Side-chain preferences of a nanobody against a KOW domain-containing protein

The target was a KOW domain-containing protein, possibly just one domain of it. The site lay mostly on beta strands and loops, mixing aromatic and aliphatic side chains with polar and acidic ones. All structures and binding outcomes here were computed predictions, not measurements.

Target sequence: MKFTTGKYVEVNGTKFYQGERVQVVSKSGQGYVGRIIDIDDNSIHLNVIGISWEIQAFFDTIEYIGRAE

Starting nanobody: QVQLQESGGGTVQPGGSLKLSCSAAPELTKIVNNMGWFRQAPGQEREFVAGIRLSKGRPYYADSVKGRFTISRDNAMNAVYLQMNSVKAEDTAVYYCAANRGFSRRSGDGGVDYWGQGTQVTVSS

Predicted complex (target, then binder):
């Protein structure tokens, strides 16, 4: 998966903006649902449902990202 | 082997101030992405207080402490601090230093990966 950054992260032609709720699955198979709170050159920062503080997800650890409701 | 160690706990009067410190083992700071503080009052679940994003030093807070508590970091000392101002009786708790490794391909590690042993803060007249 190739990531392009800015105010959004783009994956396979789909843009995910800061503030959006996403489902993210790690390469180890771990899945989270959370809201994108910040985007770096190599990672996104999430507020994950059920986790009380920020979780940083580096792009090279992400297997899947999709929009969640 | 001590990975996170808190200090600075004690008794403080309502409206007073107290500063907590957490020192991290040098090797730990190479693998964690966030450090912060949680607290647990008697009969309560442990709750988040404040965190700091290690890569940019960006602090963030639980609503209950915004404007009263400040988290900060000393990169040279591998330490984070919690400045507690305008303390209230409901701030009485054991305060735990905590760290997380963030999202990982090998484990499900979204919560807290490392805990300190805790330091007691008591707000008392």
């Amino acid at each position: 998966m190739k990531f392009t950054t800015g105010k959004y992260v783009e994956v396979n032609g789909t843009k995910f903006y800061q503030g959006e709720r996403v489902q993210v699955v790690s390469k180890s198979g771990q899945g989270y649902v959370g809201r994108i709170i910040d985007i770096d050159d190599n990672s996104i920062h999430l507020n994950v449902i059920g986790i009380s503080w920020e979780i940083q997800a580096f792009f090279d650890t992400i297997e899947y990202i999709g929009r969640a409701e | 082997q001590v990975q996170l160690q808190e200090s600075g706990g004690g008794t403080v009067q309502p409206g007073g101030s107290l500063k907590l410190s957490c020192s991290a083992a040098p090797e730990l700071t190479k693998i964690v992405n966030n450090m912060g503080w949680f607290r647990q009052a008697p009969g309560q679940e442990r709750e988040f207080v404040a965190g700091i994003r290690l890569s940019k030093g960006r602090p963030y807070y639980a609503d209950s402490v915004k404007g009263r508590f400040t988290i900060s970091r000393d990169n040279a000392m591998n330490a984070v601090y919690l400045q507690m101002n305008s303390v209230k009786a409901e701030d009485t708790a054991v305060y735990y230093c905590a760290a997380n490794r963030g999202f990982s391909r090998r484990s499900g590690d979204g919560g807290v990966d490392y805990w300190g042993q805790g330091t007691q803060v008591t707000v008392s007249s």

Numbering runs sequentially along each chain, without an antibody numbering scheme. Every substitution was in the binder, and each round was built on the running best and compared with it. In the starting model, several binder side chains surrounded target W53, while binder F103 rested in a largely hydrophobic patch.

1. R to S at position 106 was likely neutral for binding. Neither the long, charged arginine nor the small serine held a steady target contact from this CDR3 position, so there was apparently little to lose. The starting design remained the running best.

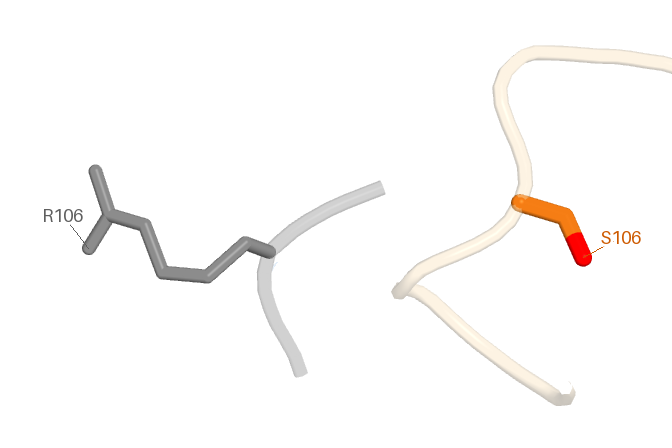
R to S at position 106, with the old binder overlaid on the new pose, the old side chain gray and the new one orange; target residues, blue in close-ups, are too distant to appear. The close-ups each come from a single predicted structure, whose polar contacts are dashed; the description keeps to bonds found in a majority of the models.

2. R to K at position 53 with F to R at position 103 probably lowered affinity, per the model, and was dropped. In CDR2, R53 had formed salt bridges with target D38 and E54 and a hydrogen bond to H45. In CDR3, F103 had nestled among target residues including V24, V25, Y32, A57 and I62. The variant could not be placed reliably. A charge in that greasy patch was a plausible cost, but neither substitution was tested alone.

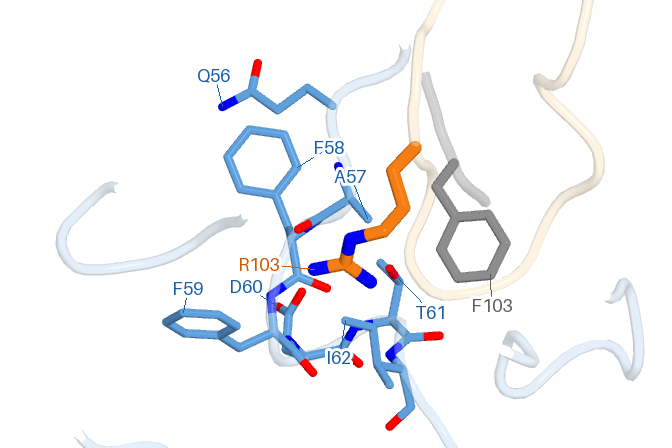
F to R at position 103, overlaid on the earlier pose, beside target Q56, A57, F58, T61 and I62.

3. The variant with S to G at position 104 showed better predicted binding. This CDR3 serine had only grazed target S26 and S28, whereas glycine made a backbone hydrogen bond to target Q30. Glycine's flexibility may have let the loop settle closer. Although binder R53 lost its hydrogen bond to target H45, this became the running best.

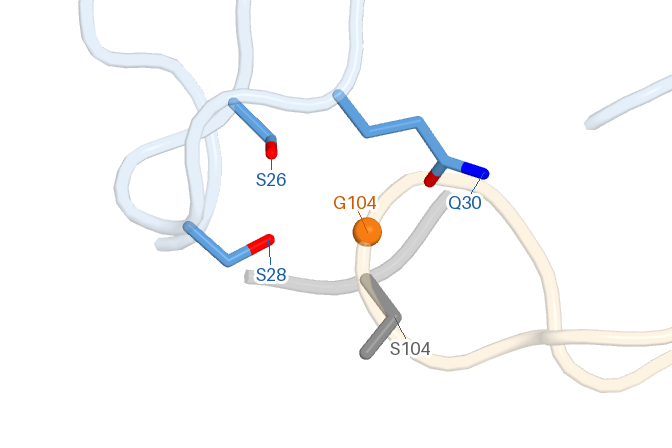
S to G at position 104, with target S26, S28 and Q30.

4. For G to A at position 111, the bottom line was poorer predicted binding. The CDR3 glycine had hydrogen-bonded through its backbone to target W53, and the alanine variant gave no dependable pose. Even a methyl group may have disturbed the loop's shape or close approach, so glycine stayed.

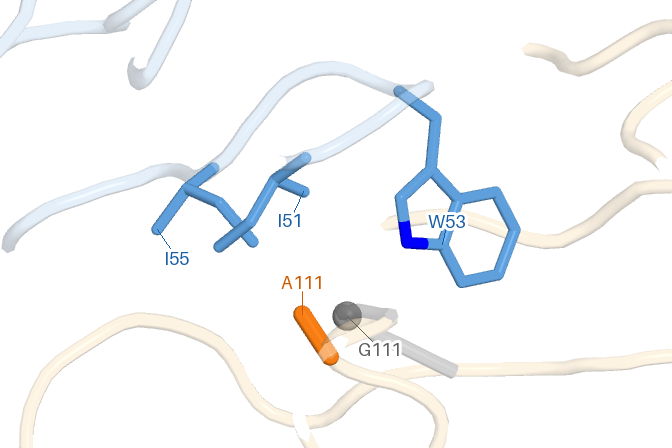
G to A at position 111, with target I51, W53 and I55.

5. R to N at position 106 with G to N at position 110 was likely beneficial for binding. In the running best, R106 had hydrogen-bonded to target Y32, while N106 had no steady partner. G110 had merely brushed the target's I51 to W53 loop, but N110 hydrogen-bonded to the side chain and backbone of S52 and, through its own backbone, to W53. Binder G104 also gained a backbone bond to target S28. A small amide seemed well suited to that polar loop edge, though the credit could not be divided. Both CDR3 substitutions were carried forward.

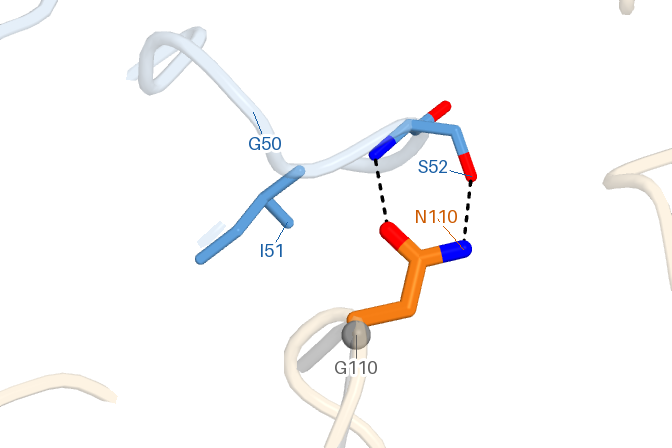
G to N at position 110, with target G50, I51 and S52.

6. G to Y at position 111 was predicted to lower affinity sharply and was discarded. The ring lay against target Y32, I51 and I55, but the backbone bond to target W53 disappeared, and binder F103 lost touch with target Q30. As with alanine, a side chain here seemed to upset the loop's fit.

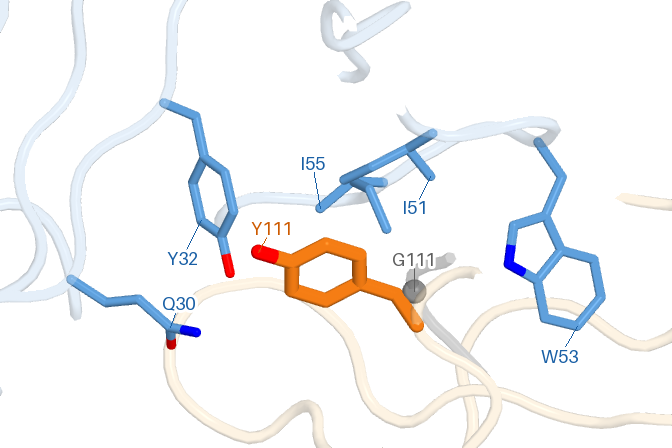
G to Y at position 111, with target Q30, Y32, I51, W53 and I55.

7. The variant with N to Y at position 34 showed much poorer predicted binding. This CDR1 asparagine had simply leaned on target W53. Tyrosine kept that contact, reached E54 and Q56, and hydrogen-bonded to H45 and E54. These apparent gains did not explain the result, and asparagine was retained.

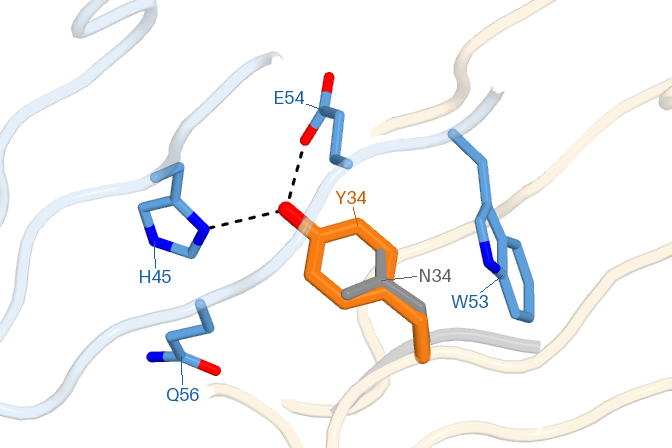
N to Y at position 34, with target H45, W53, E54 and Q56.

8. N to F at position 100 came out with far poorer predicted binding and was not kept. The CDR3 asparagine had both touched target W53 and hydrogen-bonded to the E54 backbone. Phenylalanine contacted W53 and I55 but could not supply that bond. Binder R53 also lost its salt bridge to target D38, while binder K56 gained one to target D40. The position appeared to need a compact polar group.

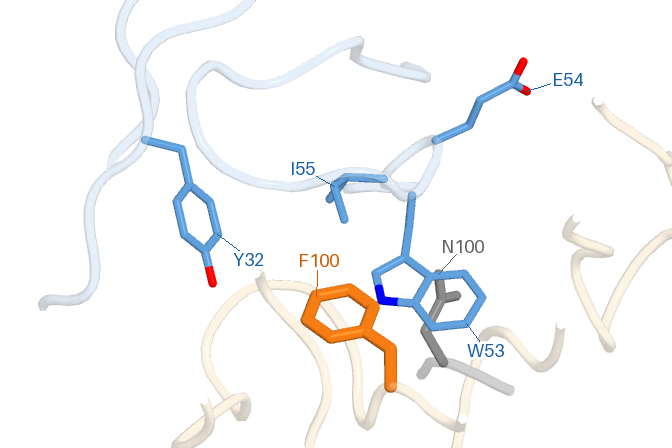
N to F at position 100, with target Y32, W53, E54 and I55.

9. A to P at position 98 was likely very detrimental to binding, so alanine stayed. Both residues touched target W53 from the base of CDR3, but with proline, binder N34 and G111 lost their contacts with that tryptophan. Proline's rigid backbone may have distorted the pocket around it.

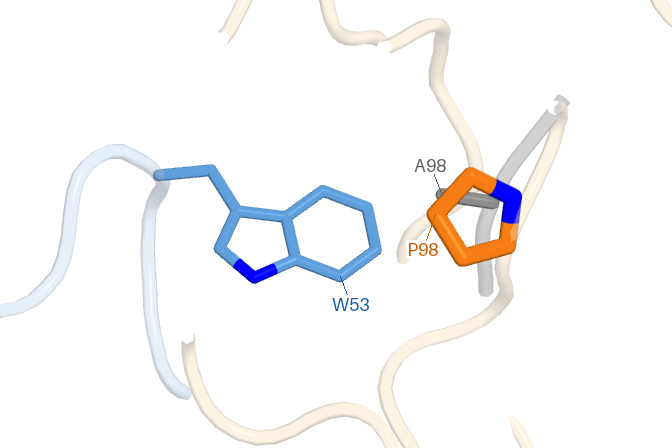
A to P at position 98, with target W53.

10. R to M at position 53 probably left affinity about the same, per the model. Methionine gave up the salt bridges to target D38 and E54 and instead lay along H45, E54, I55 and Q56. Binder N34 and S55 gained hydrogen bonds, while N110 lost one and binder K56 came near the like-charged target K7. Nonpolar contact and small rearrangements seemed to offset the lost charge pairing. The running best kept arginine.

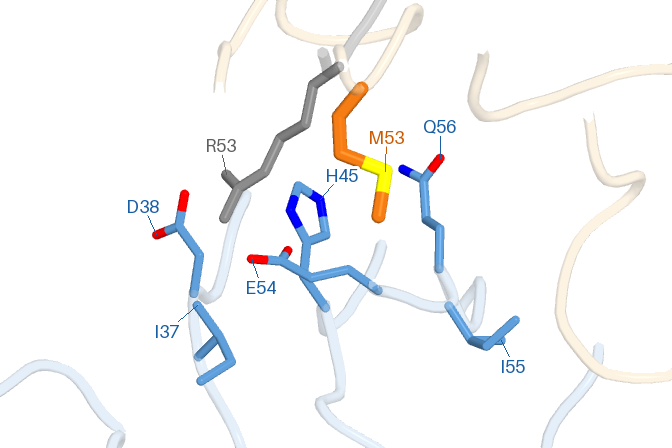
R to M at position 53, with target D38, H45, E54, I55 and Q56.

11. The variant with N to Q at position 100 and V to W at position 112 showed far poorer predicted binding and was set aside. Both original CDR3 residues had flanked target W53, with N100 also bonding to the E54 backbone. No trustworthy pose emerged. Enlarging both may have overcrowded the pocket, but their separate effects were unknown.

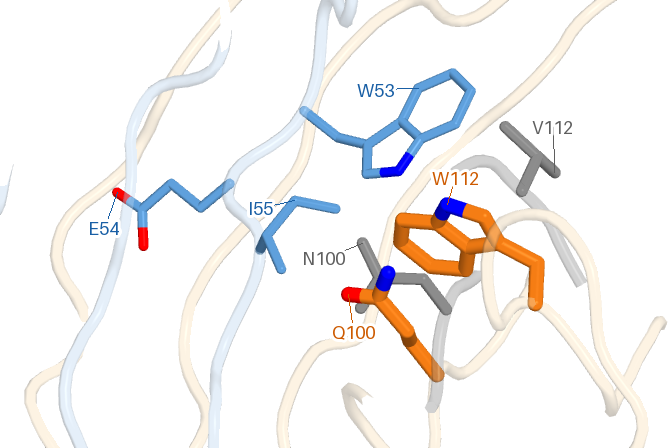
N to Q at position 100 and V to W at position 112, with target W53, E54 and I55.

12. N to G at position 110 with G to F at position 111 ended in much poorer predicted binding, and neither was kept. Position 110 lost its hydrogen bonds to target S52 and W53. F111 contacted target Y32, V48, I51 and W53 and made backbone bonds to Y32 and W53, yet binder A98 lost touch with W53 and G104 with target S28. Either substitution could have been responsible, although the result matched the other replacements of G111.

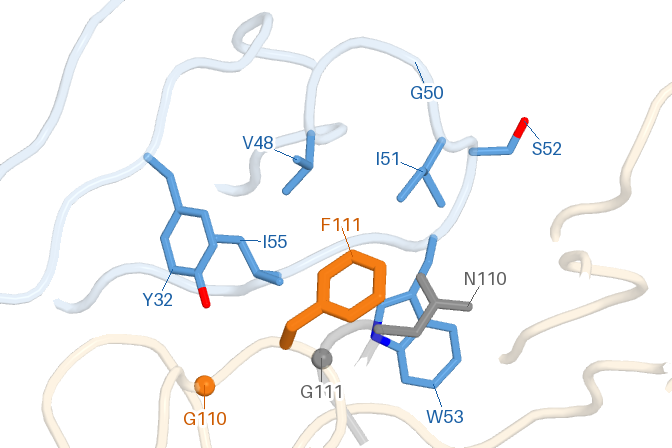
N to G at position 110 and G to F at position 111, with target Y32, V48, I51, S52, W53 and I55.

13. Y to L at position 60 with N to Q at position 100 was likely very harmful to binding and was rejected. In CDR2, Y60 had touched target W53 and E54 and hydrogen-bonded to the E54 backbone, whereas leucine kept only the W53 contact. Q100 preserved asparagine's contacts, but binder G111 lost its bond to target W53. The missing tyrosine hydroxyl was a reasonable suspect, though the longer glutamine could also have contributed.

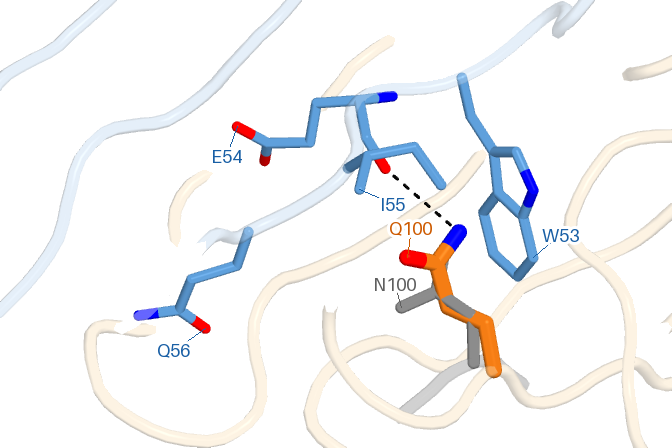
N to Q at position 100, with target W53, E54, I55 and Q56.

14. N to L at position 100 with F to V at position 103 probably lowered affinity greatly, per the model, and both were dropped. The variant's placement was too uncertain to assign contacts. Leucine could not replace N100's side-chain hydrogen bonding to target E54, and valine presumably filled less of F103's hydrophobic patch. Either could have mattered.

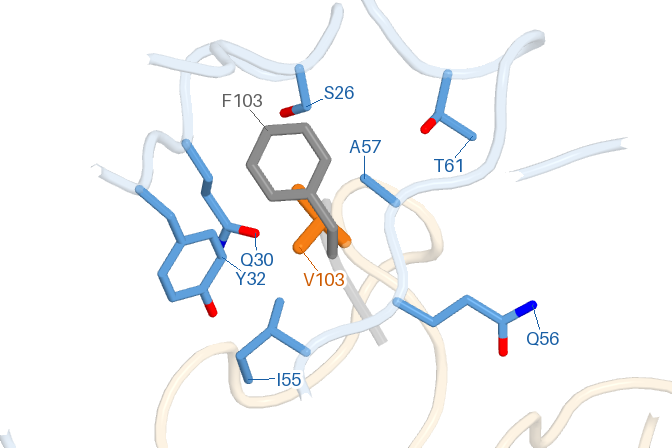
F to V at position 103, with target S26, Q30, Y32, Q56, A57 and T61.

15. The variant with N to L at position 33 showed much poorer predicted binding. The CDR1 asparagine had rested against target Q56, and leucine touched both Q56 and F58. The added hydrophobic contact offered no explanation for the drop, and leucine was not adopted.

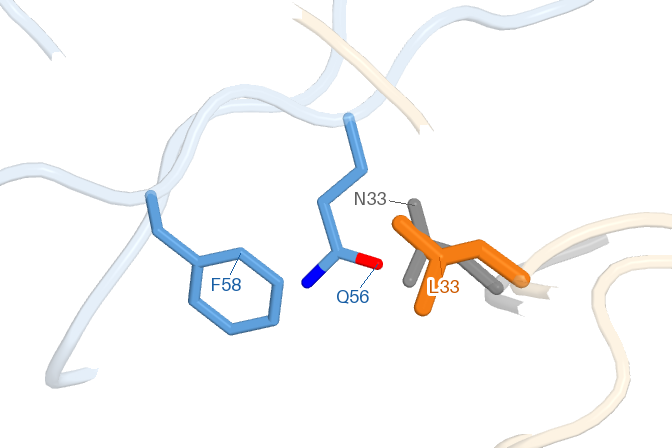
N to L at position 33, with target Q56 and F58.

16. For N to T at position 33, the bottom line was improved predicted binding. Threonine also extended the contact from target Q56 to F58, so the contacts alone did not distinguish it from leucine. Its shorter, beta-branched, partly polar side chain may have fitted this spot more comfortably. It joined the running best.

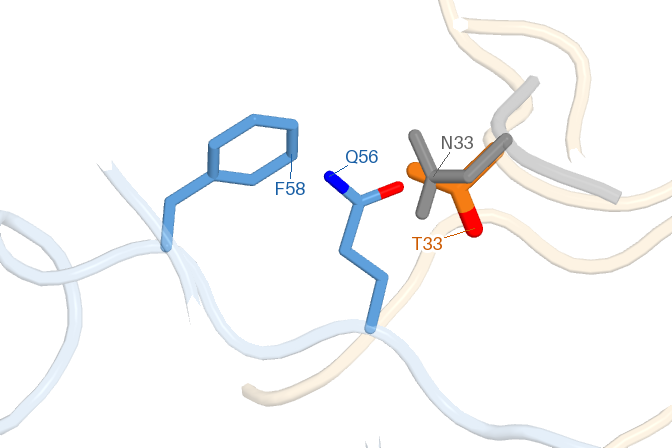
N to T at position 33, with target Q56 and F58.

17. G to E at position 36 was likely very detrimental to binding and was not kept. This CDR1 glycine had sat at the fringe of target W53, and the variant yielded no reliable pose. Glutamate may have pushed bulk and charge into space the tryptophan needed.

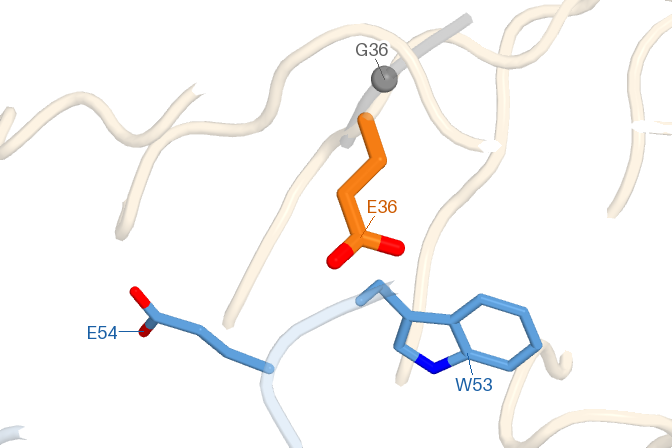
G to E at position 36, with target W53 and E54.

The overall best was the round 16 design, predicted to bind far better than the start, with a confidently modelled interface. It carried T33, G104, N106 and N110. In its final model, N106 did find partners, hydrogen-bonding to target Y32 and, through its backbone, to Q30.

Final nanobody: QVQLQESGGGTVQPGGSLKLSCSAAPELTKIVTNMGWFRQAPGQEREFVAGIRLSKGRPYYADSVKGRFTISRDNAMNAVYLQMNSVKAEDTAVYYCAANRGFGRNSGDNGVDYWGQGTQVTVSS

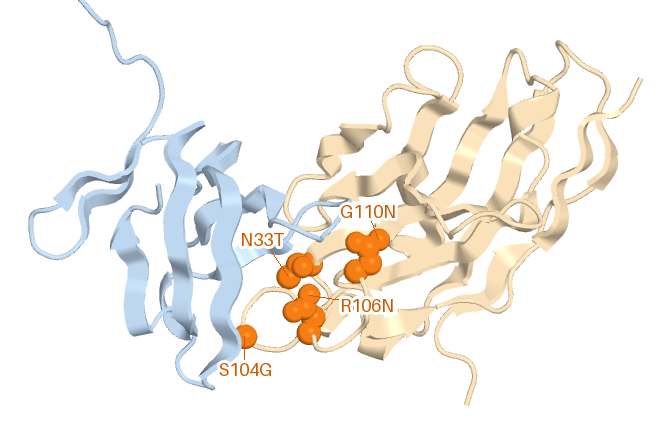
The final complex, with the target pale blue, the binder pale orange and the side chains that differ from the start as orange spheres.

Overall, the predictions favored a snug pocket for target W53, lined by binder N34, F38, F48, Y60, A98, N100 and V112, with glycine kept at 36 and 111. They favored polar groups for the neighboring target backbone, with Y60 and N100 reaching E54, and N110 reaching S52. On the patch around target V24, Y32 and I62, the best designs kept aromatic F103, though it was never changed alone. Beside it, glycine was preferred at 104, and threonine suited position 33 against target Q56 and F58. Position 53 accepted either arginine or methionine, and 106 appeared tolerant. The things to avoid were added bulk or charge around target W53, proline at 98, leucine at 33, and trading backbone hydrogen bonds for extra hydrophobic contact.